# Designing a minibinder against ribosomal protein bL25

The starting design is a helical minibinder of 83 residues that sits against the large ribosomal subunit protein bL25 from Bacteroidales, mainly through its second and third helices. All structures and outcomes described here come from a structural model: they are plausible predictions, unverified by measurement.

Target: MKTFDLSASARQDLGKKASKELRKGDNIPAVIYGANFNQSIVVTDDAVRKLIYSPDIFVVNMSIDGKATTCILKDIQFHPVTDRILHIDFLQIEEAKPIVIDVPVKLTGHAEGVKAGGKLSLEMRKIRVKGLYKNIPEFLSIDVTNLGLGKTLQIGQLSFDNLELMNAKNNVVAAVKLTRAARGAAAKAGK

Starting design: DHRIRRLLRELKEAMRPFKLYPNVYDVLDRHLRNMMEALRRGDKRFVRKVARRMMRFARSMEEYGFNMTEILRVLEKIERAAG

Helix 2 lies across the target's Ile52, Phe78 and Asp83 and reaches its basic pair, Arg125 and Lys126. Helix 3 covers the target's Tyr53, and the loop before helix 2 meets its Pro55. Each variant makes one mutation in the template, the best design so far.

## 1. Y21M

What happens when methionine replaces Tyr21, in the binder's loop before helix 2?

Result: Predicted affinity is lower, and the starting design remains the template. Tyr21 rests against the target's Pro55, whereas the variant has no reliable bound pose. Aromatic rings often stack well on proline, so a flexible methionine is probably a poorer partner.

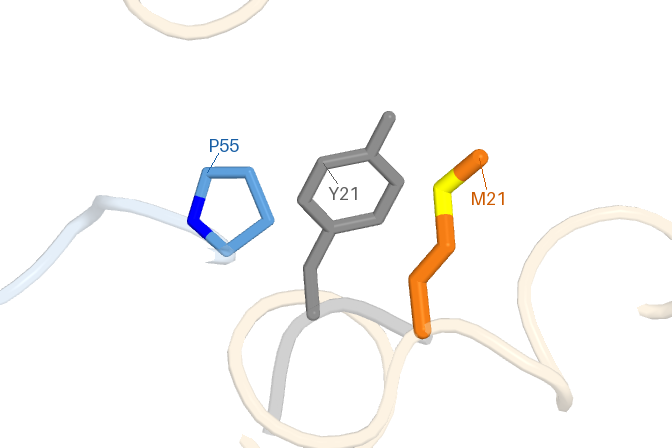
Y21M beside the target's Pro55, with the old side chain in gray, the new one in orange and the target's residues in blue. The close-ups each come from a single predicted structure, whose polar contacts are dashed; the text goes by what most predictions agree on, which may be fewer bonds.

## 2. V27K

How does lysine fare in place of Val27, on the binder's helix 2?

Result: The variant has lower predicted affinity, so valine stays. Val27 touches the target's Phe78 and Asp83, and with lysine the binder's placement becomes uncertain. Lysine could in principle pair with Asp83, but confining its charge beside Phe78 likely costs more than that would return.

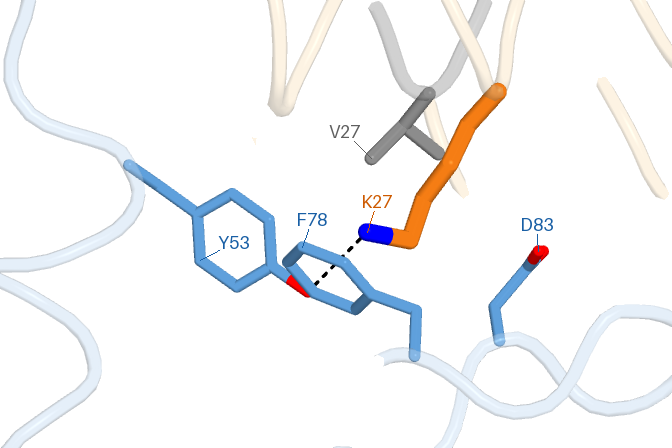
V27K with the target's Tyr53, Phe78 and Asp83.

## 3. F57Y

What does tyrosine do in place of Phe57, on the binder's helix 3?

Result: Predicted affinity is much lower, and the mutation is dropped. Phe57 lies against the target's Tyr53, while the variant yields no trustworthy complex. The only addition is a hydroxyl, which suggests that the site lacks room or a polar partner at the ring's tip.

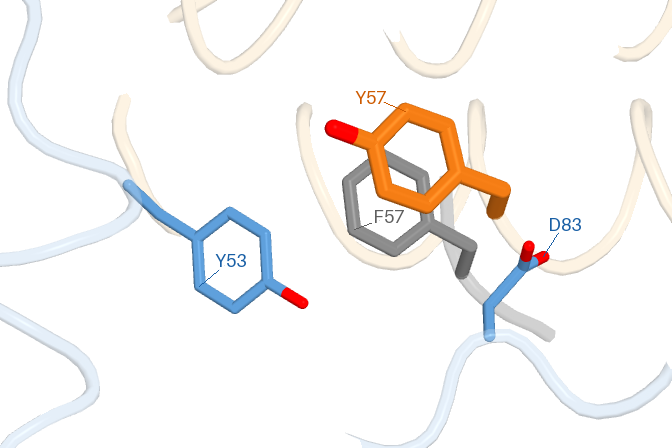
F57Y with the target's Tyr53 and Asp83.

## 4. F57K

What if the binder's Phe57 becomes lysine?

Result: Lysine gives far lower predicted affinity, so the template stands. The model cannot place this variant with confidence. A flexible, charged chain presumably makes a poor substitute for a flat, nonpolar ring against the target's Tyr53.

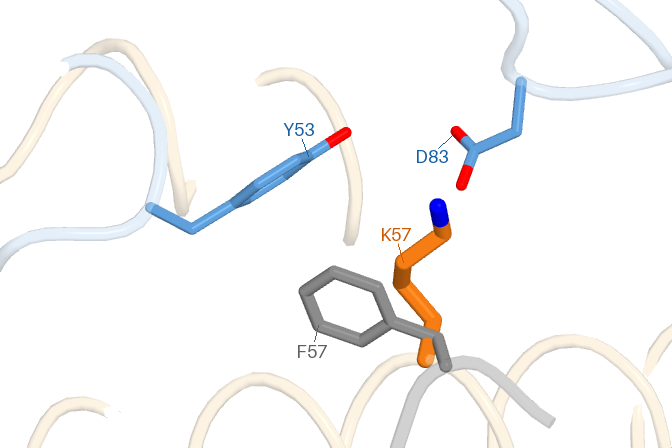
F57K beside the target's Tyr53 and Asp83.

## 5. N23S

What follows from shortening Asn23, early in the binder's helix 2, to serine?

Result: Predicted affinity is lower, and asparagine is kept. Asn23 touches the target's Ile52 and hydrogen-bonds to its backbone. Serine may hold that bond less easily in this template, but with no dependable pose for the variant, the cause is uncertain.

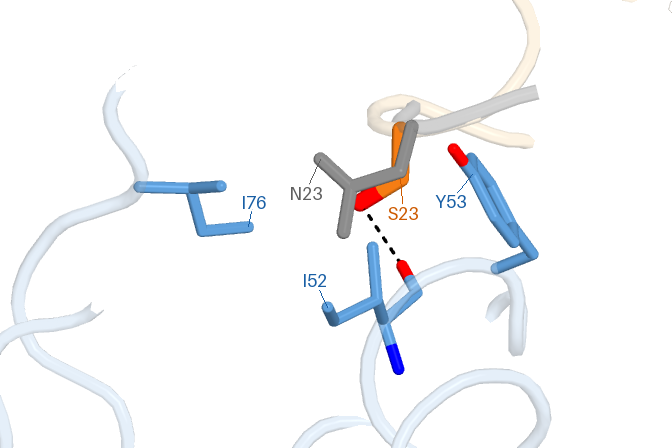
N23S with the target's Ile52, Tyr53 and Ile76.

## 6. P22E

How does glutamate compare with Pro22, at the start of the binder's helix 2?

Result: Predicted affinity is about the same, so proline stays. Its contact with the target's Lys126 becomes a salt bridge in the variant. The binder's Phe57 also reaches the target's Asp83, and its Ser60 hydrogen-bonds to the target's Arg49. These additions bring no clear benefit, perhaps because polar groups must shed water to pair up.

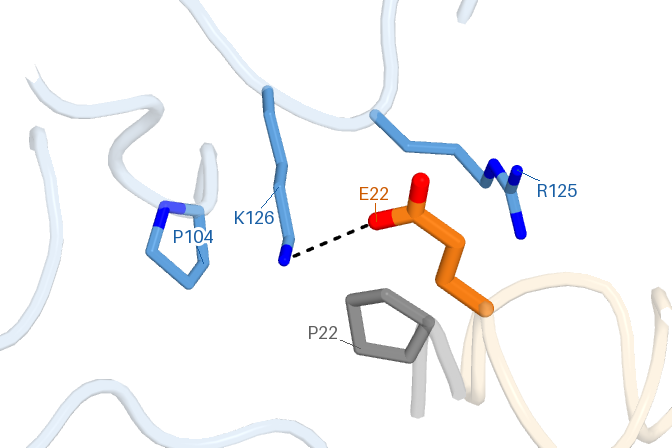
P22E with the target's Pro104, Arg125 and Lys126.

## 7. F57M

What is the effect of methionine in place of the binder's Phe57?

Result: Predicted affinity is much lower, and phenylalanine remains. No reliable pose emerges to show what becomes of the contact with the target's Tyr53. Methionine is nonpolar too, so hydrophobicity alone appears insufficient here.

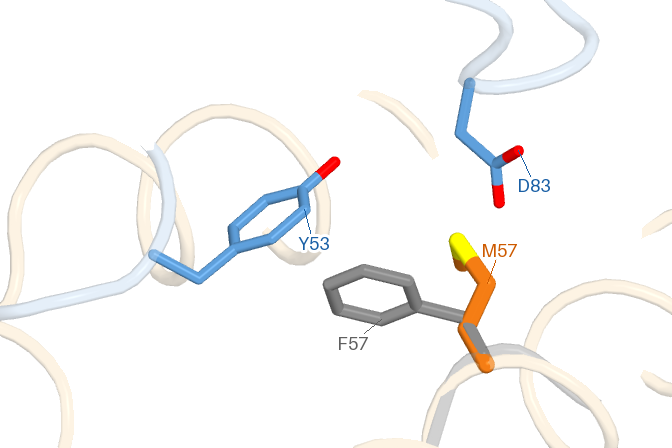
F57M, laid onto the template's pose, with the target's Tyr53 and Asp83.

## 8. R45K

What happens when Arg45, on the binder's helix 3, becomes lysine?

Result: Predicted affinity is essentially unchanged, and the mutation is not kept. Neither side chain makes lasting contact with the target, and both are positive, so the interface probably senses little difference.

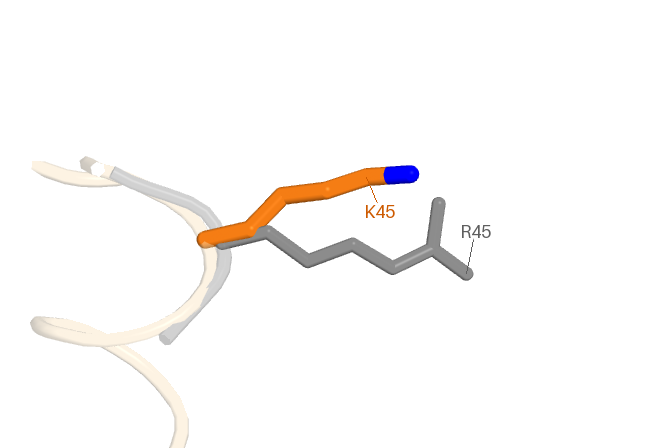
R45K, with no target residue near enough to be drawn.

## 9. P22L

How does leucine fare in place of the binder's Pro22?

Result: Predicted affinity is higher, and this variant becomes the template. Leu22 keeps the contact with the target's Lys126 and extends to Pro104. The binder's Asp26 and Arg30 gain salt bridges to the target's Lys126 and Asp83, respectively, and its Tyr21 meets the target's Ser54. In exchange, the binder's Asn34, Arg53 and Tyr64 release the target's Pro80, Thr82 and Lys50. Since glutamate makes little difference here, the gain likely reflects leucine's nonpolar reach more than the removal of proline.

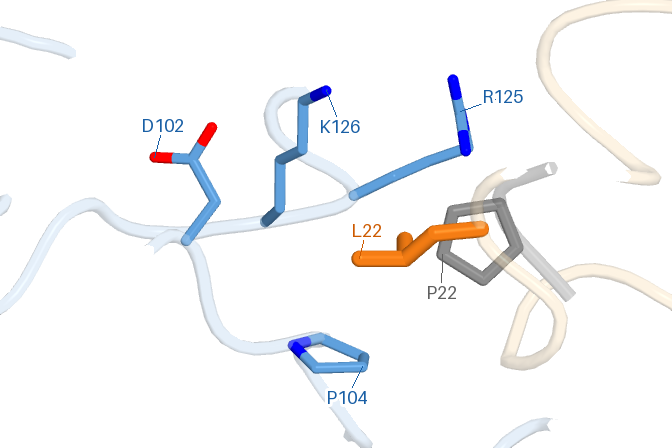
P22L with the target's Asp102, Pro104, Arg125 and Lys126.

## 10. Y64L

What if leucine replaces Tyr64, late in the binder's helix 3?

Result: The variant has higher predicted affinity, so Y64L joins P22L in the template. Tyr64 touches and hydrogen-bonds to the target's Arg49, whereas Leu64 nestles against Arg49, Lys50 and Tyr53. Broader nonpolar contact with that ring and the basic side chains' carbon stems plausibly outweighs the lost bond. Contacts also shift elsewhere: for example, the binder's Asn34 regains its bond to the target's Pro80 backbone, while its Arg30 loses the bridge to Asp83.

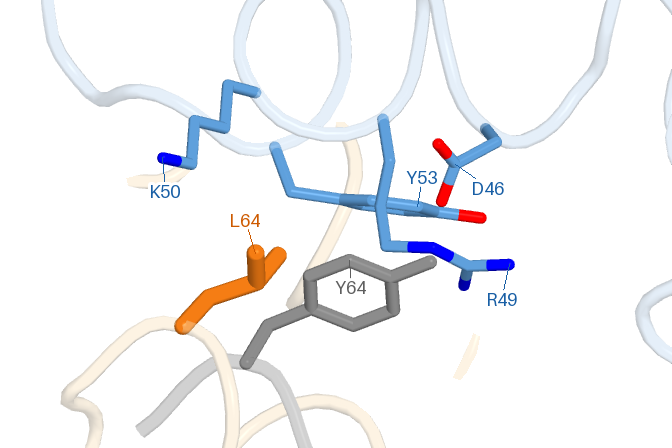
Y64L with the target's Asp46, Arg49, Lys50 and Tyr53.

## 11. N23S

How does serine compare with the binder's Asn23 now that Leu22 and Leu64 are present?

Result: Predicted affinity barely moves, and asparagine stays. Both residues hydrogen-bond to the target's Ile52 backbone and touch Ile52, Tyr53 and Phe78. The same mutation is harmful in the starting design, so the leucines may steady the interface enough to accommodate a shorter side chain.

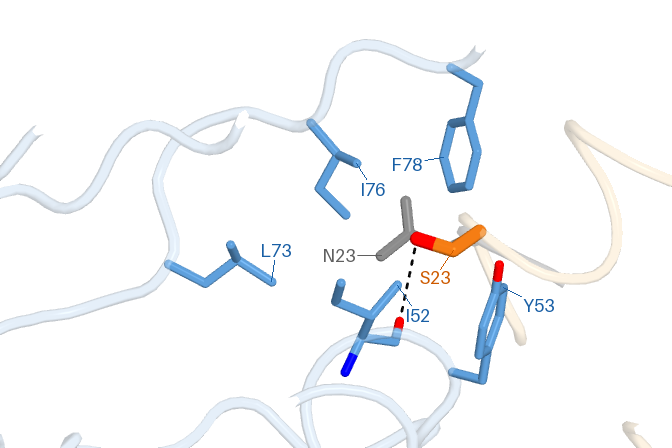
N23S with the target's Ile52, Tyr53, Leu73, Ile76 and Phe78.

## 12. L64I

What comes of exchanging the binder's Leu64 for its isomer, isoleucine?

Result: Predicted affinity is lower, so leucine is retained. Ile64 still meets the target's Arg49 and Tyr53 but misses Lys50, possibly because it branches closer to the backbone. The binder's Lys19 also leaves the target's Arg125, and a new salt bridge from the binder's Glu63 to Arg49 does not compensate.

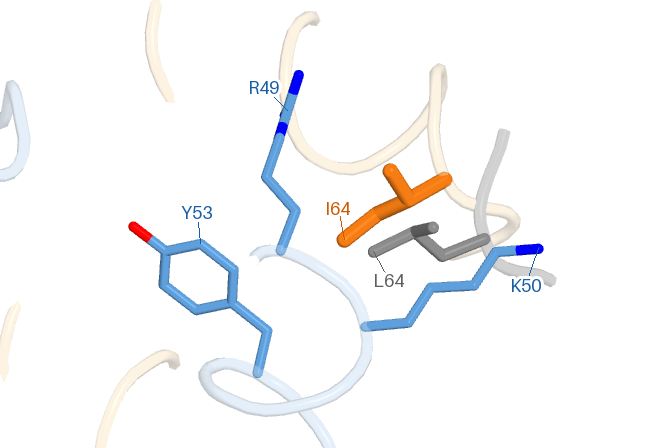
L64I with the target's Arg49, Lys50 and Tyr53.

## 13. V27I

What does isoleucine do in place of the binder's Val27?

Result: Predicted affinity is higher, and V27I is carried into the template. Ile27 touches the same target residues, Phe78 and Asp83, and its extra carbon probably fills the space better without introducing a charge as lysine does. The binder's Arg30 regains its bridge to Asp83, although it and Asn34 lose the target's Pro80, and the binder's Asn23 parts from the target's Tyr53.

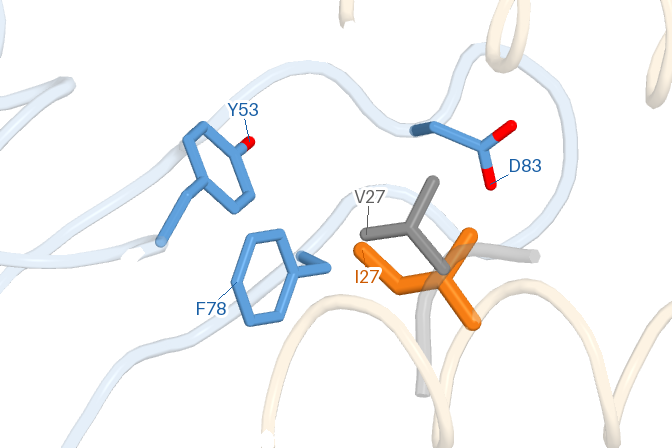
V27I with the target's Tyr53, Phe78 and Asp83.

## 14. D26L

What happens when leucine replaces Asp26, on the binder's helix 2?

Result: Predicted affinity is far lower, and aspartate stays. Asp26 forms salt bridges with the target's Arg125 and Lys126, which leucine trades for a contact with Phe78. The binder's Lys19 and Tyr25 also lose interactions with Arg125, and its Leu22 leaves the target's Pro104. The negative charge seems to anchor this whole side of the interface.

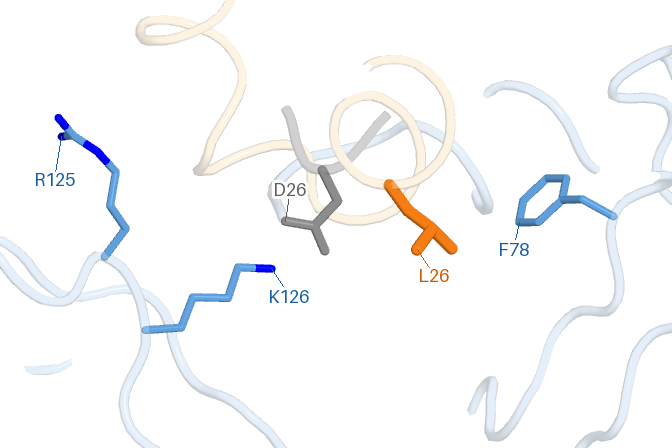
D26L with the target's Phe78, Arg125 and Lys126.

## 15. L64I

How does isoleucine compare with the binder's Leu64 once Ile27 is in place?

Result: The two have similar predicted affinity, so the template keeps leucine. Both contact the target's Arg49 and Tyr53. Leucine no longer reaches the target's Lys50 in this template, which may be why the swap now costs little.

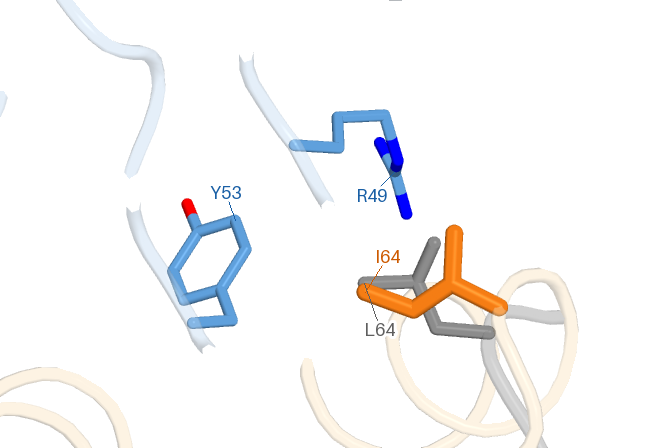
L64I beside the target's Arg49 and Tyr53.

## 16. L20R

What if Leu20, in the binder's loop before helix 2, becomes arginine?

Result: Predicted affinity stays about level, and the mutation is left out. Leu20 only grazes the target's Pro55, Pro104 and Val105. Arg20 settles against Pro55, and the binder's Leu22 picks up the target's Arg125, but these contacts apparently add little.

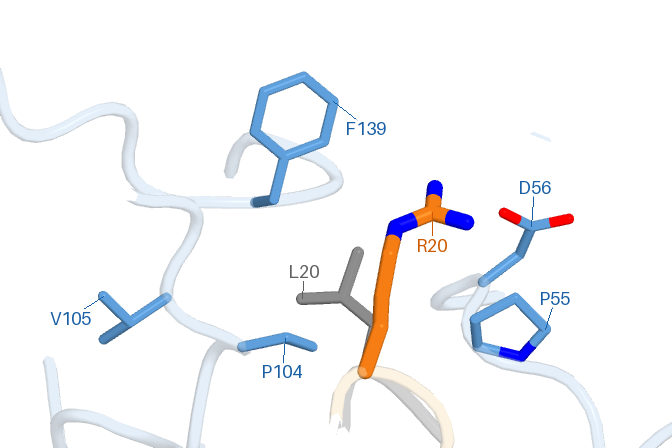
L20R with the target's Pro55, Asp56, Pro104, Val105 and Phe139.

## 17. F57H

How does histidine fare in place of the binder's Phe57?

Result: Predicted affinity is much lower, leaving the template as it is. Phe57 here contacts both Tyr53 and Asp83 of the target, while the variant has no convincing bound arrangement. Histidine is aromatic, but its ring is probably too small and polar for the site.

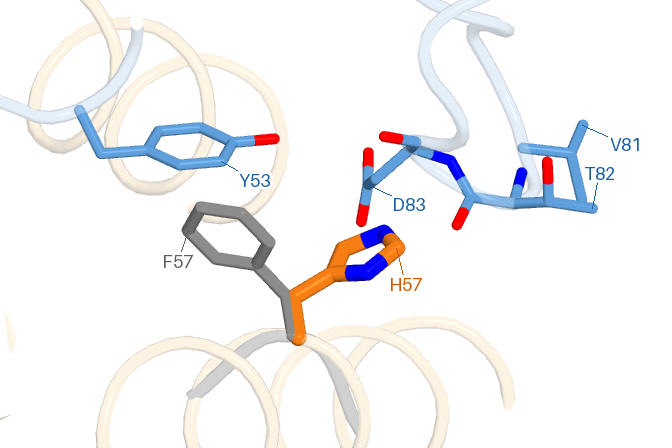
F57H, laid onto the template's pose, with the target's Tyr53, Val81, Thr82 and Asp83.

## 18. F57I

What is the effect of isoleucine in place of the binder's Phe57?

Result: Isoleucine gives far lower predicted affinity and is not adopted. The complex is too uncertain for new contacts to be read. A branched aliphatic chain likely cannot reproduce the fit of a flat ring against the target's Tyr53 and Asp83.

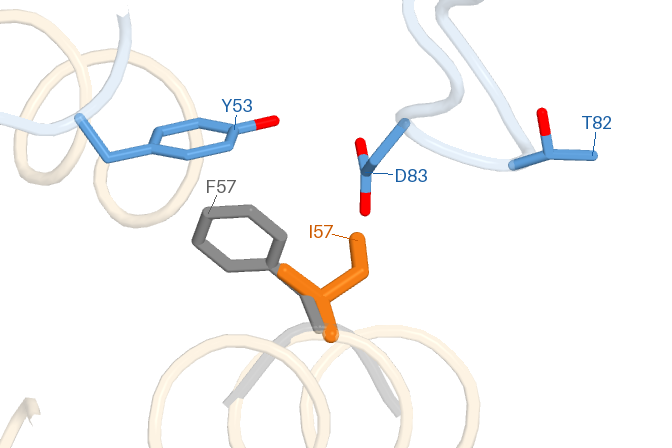
F57I, laid onto the template's pose, with the target's Tyr53, Thr82 and Asp83.

## The final design

The best design is variant 13, which carries P22L, V27I and Y64L. Its predicted affinity is much higher than the starting design's, and its interface is modelled with confidence.

Final design: DHRIRRLLRELKEAMRPFKLYLNVYDILDRHLRNMMEALRRGDKRFVRKVARRMMRFARSMEELGFNMTEILRVLEKIERAAG

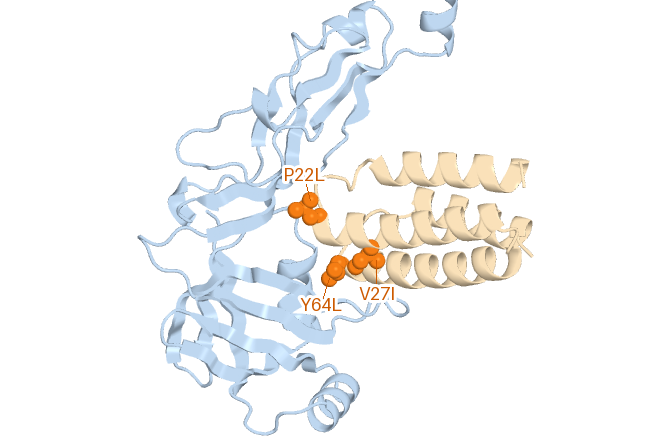
The whole final complex, with the target in pale blue, the binder in pale orange and the side chains that differ from the start as orange spheres.

## What does this target want from a binder?

The predictions most strongly favor phenylalanine at binder position 57, against the target's Tyr53, and aspartate at position 26, paired with the target's Arg125 and Lys126. Around these anchors they favor well-fitted nonpolar side chains: leucine at 22 by the target's Pro104, isoleucine at 27 on its Phe78, and leucine at 64 against its Arg49 and Tyr53. They also prefer tyrosine at 21 on the target's Pro55, and asparagine at 23 bonding to its Ile52 backbone.

The predictions argue against replacing the binder's Phe57, even with another aromatic or nonpolar residue, against trading the charge at 26 for a nonpolar contact, and against lysine at 27 or methionine at 21. Serine at 23 and isoleucine at 64 are tolerated only in some templates, and an added salt bridge, as with glutamate at 22, does not by itself ensure higher predicted affinity.